Carrier domain minibinder: learning the interface one change at a time

The target is a carrier domain-containing protein from an unclassified Micromonospora, and its sequence is: MTKSLDIRNTSELQSWLRERIAFYLDQPADTIDPDTELTHYGMNSVYAVSLLADLETKLGVEIDYMQATWGYPTVNKLVEYLEALPANREGE
The binder is a 93-residue minibinder built from helices, and its starting sequence is: SMLEDFFRRIKSYRRPLRKIALTYFYVMYVKETGMYELAEDVIEMVKEIFRDNGLDDAIDELEEAVGEAGGDEESILDAAAEVLVRVYERLRQ

Here is the predicted structure of the unmutated complex.
Amino acid sequence: MTKSLDIRNTSELQSWLRERIAFYLDQPADTIDPDTELTHYGMNSVYAVSLLADLETKLGVEIDYMQATWGYPTVNKLVEYLEALPANREGE
Amino acid sequence: SMLEDFFRRIKSYRRPLRKIALTYFYVMYVKETGMYELAEDVIEMVKEIFRDNGLDDAIDELEEAVGEAGGDEESILDAAAEVLVRVYERLRQ
Repeated sequence: MTKSLDIRNTSELQSWLRERIAFYLDQPADTIDPDTELTHYGMNSVYAVSLLADLETKLGVEIDYMQATWGYPTVNKLVEYLEALPANREGE
Repeated sequence: SMLEDFFRRIKSYRRPLRKIALTYFYVMYVKETGMYELAEDVIEMVKEIFRDNGLDDAIDELEEAVGEAGGDEESILDAAAEVLVRVYERLRQ
């Protein structure tokens, strides 16, 4: 059984994001520094939307795609954005 | 294709703000990959999105910006991206 992703669990969010981004970029997840801008790794707009759509599905939240990616996003900035969402508290 | 699937995804949403954001990402992808020959098709797609969401003023704005781009496909895509950002910001307010 696959565990659900918990929006309040910072470490779990960070790990999930690094693994997913690494998948799109075809490189090991441990090469994705959580404070490095994703464009440094060659992240493109379609992969960015796919990542955000995956997050919405996994977490059951609505993401403002423009706000989430504004200002040269990093894994940690995405985590910060997600943690600040007025998300439902049901399963977090 | 990836672009065809992405356009279909955009149309599947109901909320105008979401459609505009995804349309911006579509335009940026076309620009990033250098598919400038698609510029005219992209503009028609953006107009369709605006029309479907009752944003007729945005259609006028887009047509003016494209006209000022002078036929250069890269400049046309730049203009579309800029209009989409402005429309997005207005809807978000």

Everything said here about structure or binding is computed by a model; none of it has been measured in a laboratory.

The site on the target is a greasy patch with an acidic rim. Helical residues V46, V49, M66 and W70 supply much of the grease, Y65 adds an aromatic face, and E56, E62 and D64 bring negative charge. In carrier domains generally, the serine at the position of S45 is where the phosphopantetheine arm is attached.

The binder meets this patch mostly with its second helix. There, R18 pairs with the target's E56 and E62, L22 and F25 pack into the greasy centre, Y24 lies on M66, Y29 covers N44 and V46, and E32 hydrogen-bonds to S45. Helix 1 adds M2 and F6 near V46, the loop after it places R15 by E62, and helix 5 brings Y88 to D64 and M66. This design is the first template. Each candidate changes the current template, and a candidate predicted to improve on it becomes the next one.

1. What happens if the binder's R15, in the loop between helices 1 and 2, becomes W? R15W is predicted to be harmful, so the template stays. R15 forms a salt bridge with the target's E62, whereas W15 only packs against that residue, and the binder's F6 loses its packing on V46. A bulky, uncharged ring is probably a poor partner for an acidic side chain.

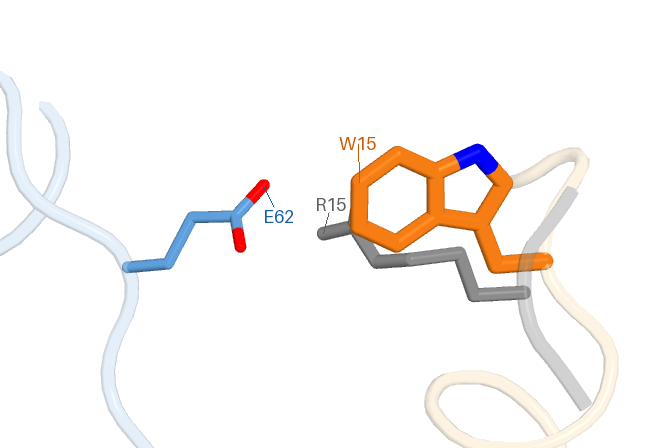
Close-up of R15W near the target's E62, with the old side chain in gray, the new one in orange and the target in blue. Here and below, any dashes link polar atoms that lie close in one sampled model; some don't hold up in repeat predictions, and the text doesn't count them.

2. Y88 sits on the binder's helix 5. Does it matter if its hydroxyl is removed, as in Y88F? The change is predicted to be strongly harmful, and the template is kept. Y88 hydrogen-bonds to the target's D64 and packs on D64 and M66; with F88 the model no longer settles on a reliable placement. The likely reason is that phenylalanine cannot offer D64 a hydrogen bond.

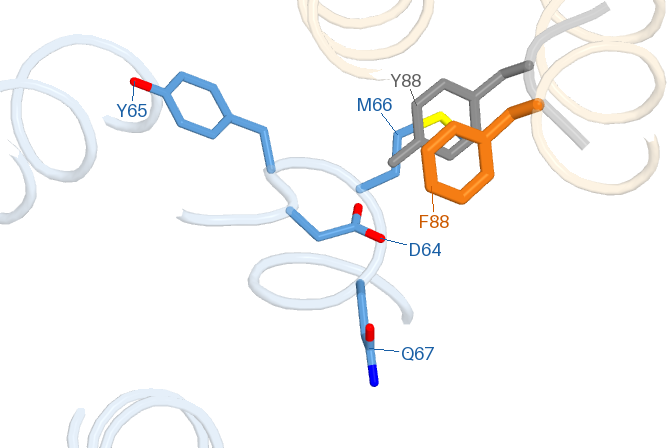
Close-up of Y88F with the target's D64, Y65, M66 and Q67.

3. Near the start of helix 1, can M2 give way to proline? M2P is predicted to be harmful, and the template is unchanged. M2 packs on the target's V46, but P2 holds no lasting contact with the target. Proline's smaller side chain probably offers too little greasy surface to replace methionine's.

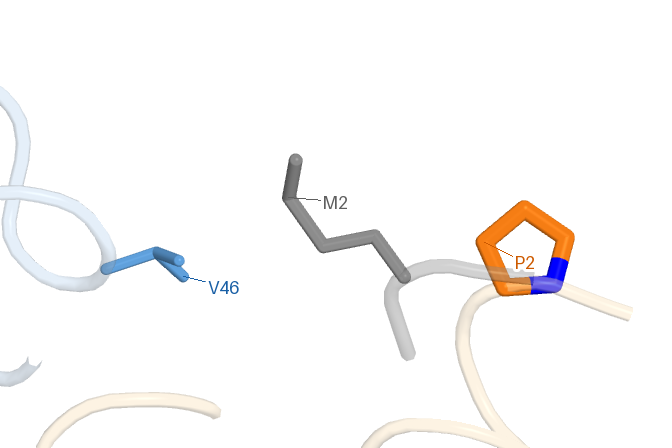
Close-up of M2P beside the target's V46.

4. Could Y24, in the middle of helix 2, be swapped for the flexible, greasy M? Y24M is predicted to be strongly harmful and is not carried forward. In the template Y24 packs on the target's M66; for M24 the model gives no pose worth trusting, so there are no new contacts to read. The loss of the aromatic ring is a plausible cause.

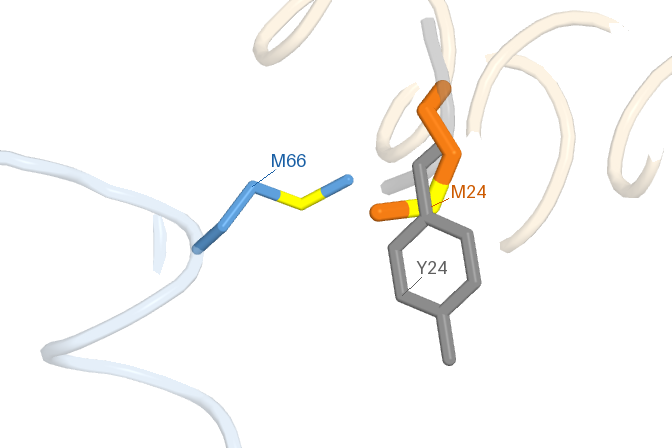
Close-up of Y24M with the target's M66.

5. Further along helix 2, will histidine do the work of Y29? The answer for Y29H is again a strongly harmful prediction, and the template stands. Y29 packs on the target's N44 and V46, and with H29 the modelled placement becomes unreliable. Histidine is smaller and more polar than tyrosine, which probably suits the greasy V46 less well.

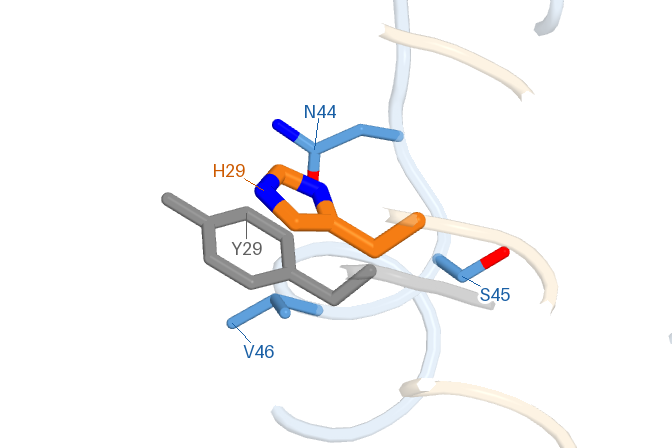
Close-up of Y29H near the target's N44, S45 and V46.

6. What about T33, also on helix 2, if it becomes the greasier I? T33I is predicted to be helpful, and it joins the template. Neither T33 nor I33 holds a steady contact with the target. The recorded gain is elsewhere: the binder's V85, on helix 5, now packs on the target's M66. Any benefit therefore looks indirect, and the contacts do not show how it arises.

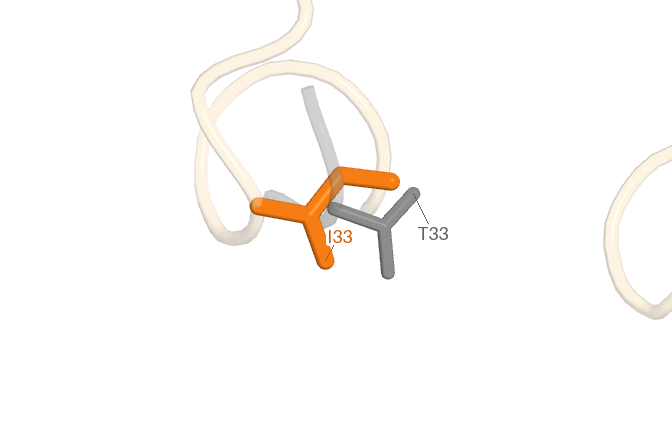
Close-up of T33I, with no target residue close enough to be drawn.

7. Suppose two neighbours on helix 2 trade identities, Y24F together with F25Y. Is that an even exchange? The pair is predicted to be harmful, so both changes are dropped. F24 still packs on the target's M66. Y25 keeps F25's packing on S45, V49, Y65 and T69, and even adds hydrogen bonds to T69 and to the backbone of Y65. The contacts do not explain the setback, and the pair leaves open which change causes it.

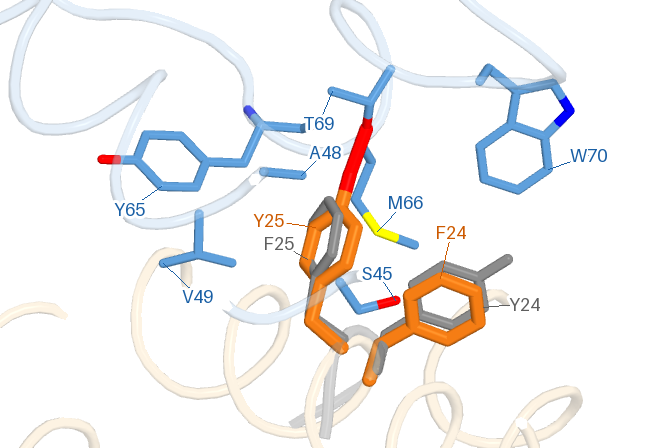
Close-up of Y24F and F25Y with the target's S45, A48, V49, Y65, M66, T69 and W70.

8. Now take R9A on helix 1 with Y29M on helix 2: can the binder lose a charge and a ring at once? This candidate is predicted to be strongly harmful, and the template remains. R9 hydrogen-bonds to the target's S50 and Y29 packs on N44 and V46, but the model finds no dependable pose for the altered binder. Alanine cannot make R9's side-chain hydrogen bond. Y29H alone also fares badly, which casts suspicion on position 29, though the blame cannot be divided here.

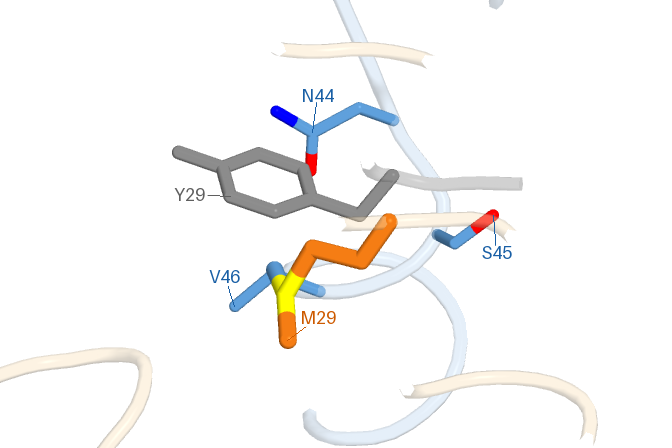
Close-up of Y29M with the target's N44, S45 and V46.

9. If R9 becomes Y while Y24 becomes L, does moving the aromatic ring to helix 1 compensate? R9Y with Y24L is predicted to be strongly harmful, and neither change is kept. The template's hydrogen bond from R9 to the target's S50 and its packing of Y24 on M66 can no longer be traced in a trustworthy pose. Losing the ring at position 24 may contribute, as it may in Y24M, but the two changes are not separated.

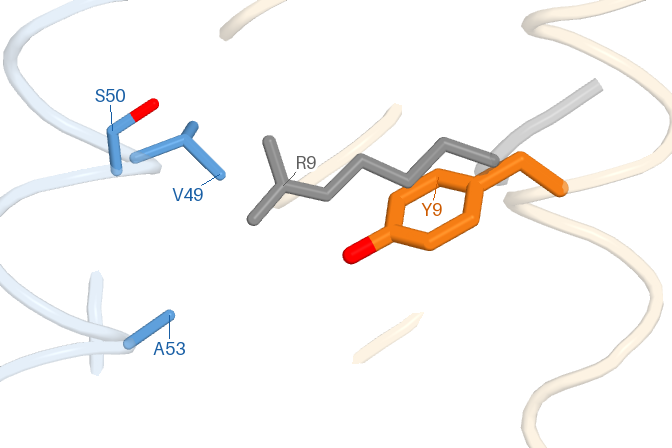
Close-up of R9Y near the target's V49, S50 and A53.

10. Would a larger ring at position 88 of helix 5 grip the target more firmly? Y88W is predicted to be harmful, and the template keeps its tyrosine. W88 retains the hydrogen bond to the target's D64 and the packing on D64 and M66, and it also reaches Q67. On contacts alone this looks like a gain, so the listed interactions do not account for the result.

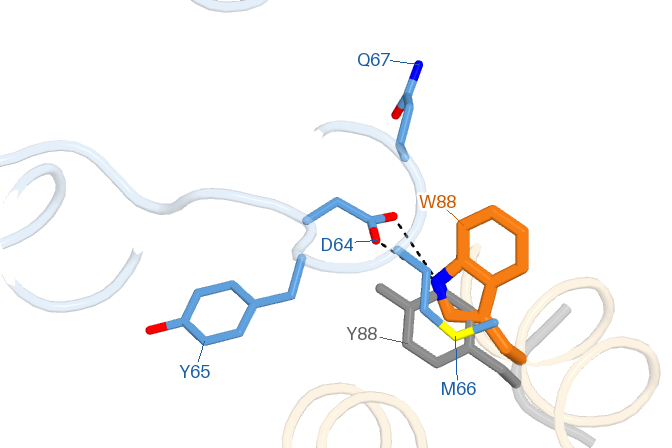
Close-up of Y88W with the target's D64, Y65, M66 and Q67.

11. R18 lies on helix 2, facing the target's acidic rim. Can leucine stand in for it? R18L is predicted to be strongly harmful, leaving the template as it is. R18 forms a salt bridge with E56 and packs on Y65, while L18 leaves the model without a reliable pose. Leucine can offer grease but no positive charge, which is the probable weakness beside a glutamate.

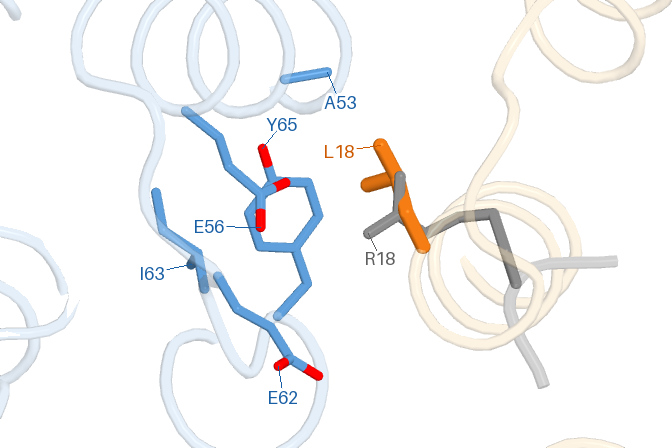
Close-up of R18L with the target's A53, E56, E62, I63 and Y65.

12. Is there anything to gain from a slightly larger side chain at A21, on helix 2? A21T is predicted to be helpful and becomes part of the template. A21 makes only marginal contact with the target's Y65 and M66, whereas T21 packs properly on both. The extra size of threonine probably fills space that alanine leaves open.

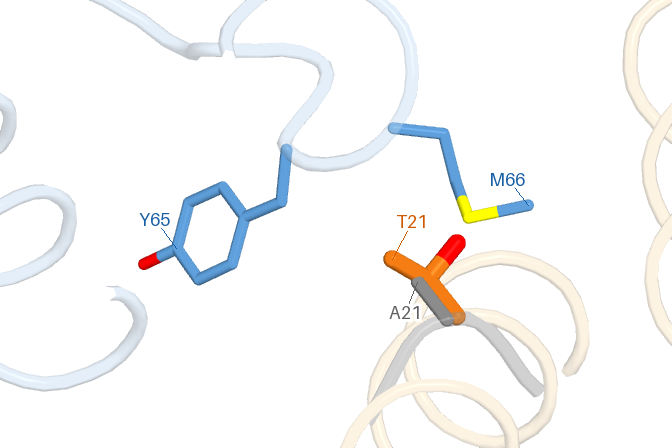
Close-up of A21T with the target's Y65 and M66.

13. On helix 1, what follows from M2G combined with the milder I10V? Together they are predicted to be harmful, and the template does not move. M2's packing on the target's V46 disappears with G2, while position 10 has no steady target contact before or after. Elsewhere, F25 gains packing on M66, but T21 loses its own there and E32 loses packing on S45. Glycine has no side chain to cover V46, a likely part of the cost, though the pair is not separated.

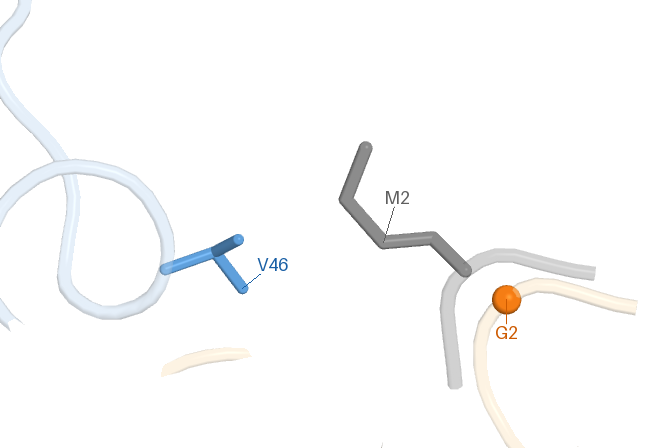
Close-up of M2G near the target's V46.

14. Does reversing a charge on helix 3 matter, as in E40R? It is predicted to be harmless, with no clear gain or loss, so the template is retained. Neither E40 nor R40 makes a steady contact with the target. Distance from the interface probably explains the indifference.

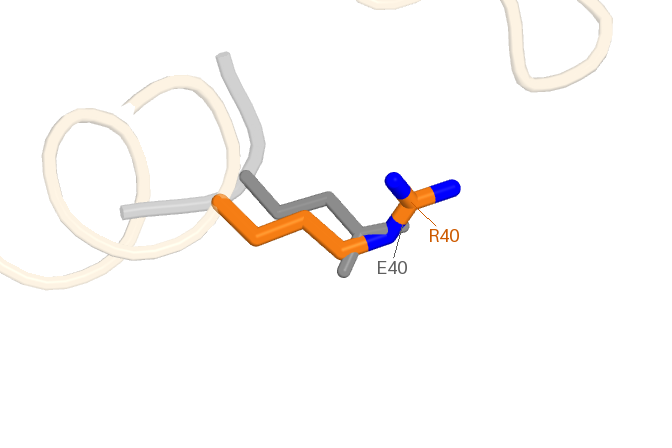
Close-up of E40R, with no target residue close enough to be drawn.

15. Next, F6L on helix 1 arrives with Y13E in the following loop. Can a smaller greasy residue and a new charge work together? The pair is predicted to be helpful, and both changes enter the template. L6 keeps F6's packing on the target's V49 but gives up V46, and position 13 touches nothing steadily in either form. Around them, M2 gains packing on Y47, R9 packs on V49, and R18 hydrogen-bonds to Y65. The smaller leucine may give its neighbours room, but the credit cannot be assigned to either change.

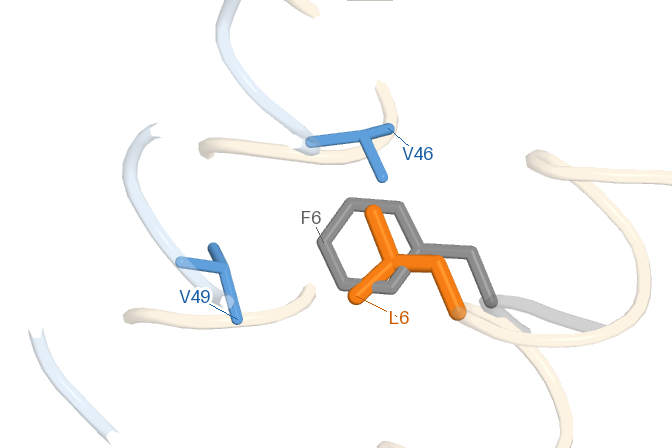
Close-up of F6L with the target's V46 and V49.

16. Back in the loop, what if R15 is trimmed to alanine? R15A is predicted to be harmless, about level with the template, which keeps its arginine. The salt bridge with the target's E62 vanishes and A15 puts nothing in its place. That charge pair therefore seems to add little, and the trouble with R15W more likely comes from tryptophan's bulk than from the lost charge.

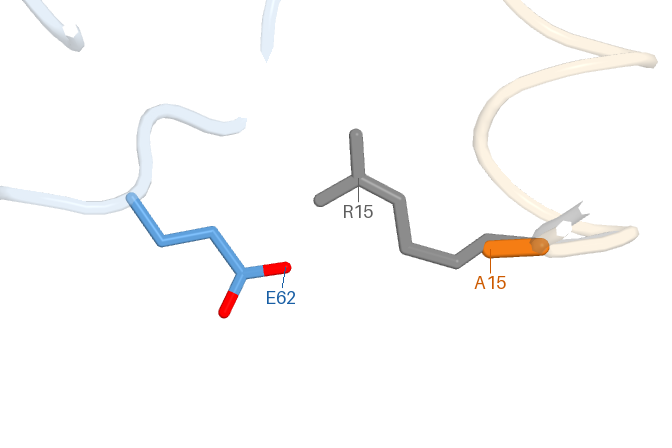
Close-up of R15A near the target's E62.

17. Finally on helix 2, can R18 take the opposite charge, R18E, while L22 becomes the similar I? This pair is predicted to be strongly harmful, and the template survives intact. R18 has a salt bridge with the target's E56, hydrogen bonds to Y65 and to the backbone of I63, and packing on Y65; E18 merely grazes I63 and D64. I22 keeps L22's packing on Y65 but loses V49. R15 picks up a salt bridge with E56, yet R9, E32 and Y88 each lose a packing contact. Negative charge facing an acidic rim is the likeliest problem, although L22I is not tested alone.

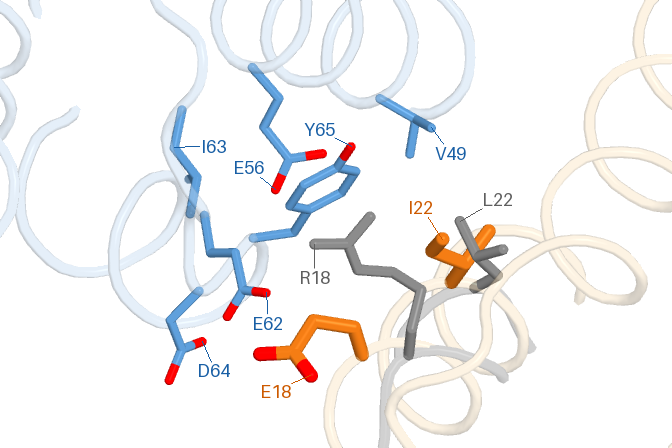
Close-up of R18E and L22I with the target's V49, E56, E62, I63, D64 and Y65.

The best design overall is the template that now stands, carrying T33I, A21T, F6L and Y13E, and it is predicted to be far better than the start. Its sequence is: SMLEDLFRRIKSERRPLRKITLTYFYVMYVKEIGMYELAEDVIEMVKEIFRDNGLDDAIDELEEAVGEAGGDEESILDAAAEVLVRVYERLRQ

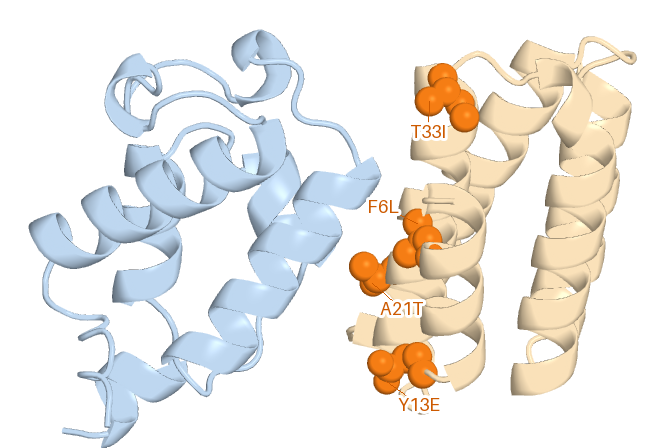
The whole final complex, with the target in pale blue, the binder in pale orange and the side chains that differ from the start as orange spheres.

What does this target want from a binder? The predictions favor a helix that sets grease against V46, V49, Y65 and M66, with a positive charge at the acidic rim. Position 18 calls for arginine: both leucine and glutamate there go with strongly harmful predictions, the latter alongside L22I. Position 88 favors tyrosine, since removing the hydroxyl is costly and the larger tryptophan also loses ground. Tyrosine is likewise the safest choice at 24 and 29, where no tested replacement helps, though several arrive in pairs.

At position 2, a long greasy side chain such as methionine suits V46 better than proline or, in a paired candidate, glycine. Position 21 rewards modest added size, and leucine is acceptable at position 6, at least together with Y13E. The loop at position 15 is forgiving of a small residue but not of tryptophan. Away from the contacts, T33I shows that a change can matter without touching the target, while E40R shows that another may not matter at all.

The things to avoid are negative charge facing E56, the loss of aromatic rings from helix 2, and the assumption that more contacts always mean a better prediction: Y88W and the Y24F and F25Y pair both argue against it.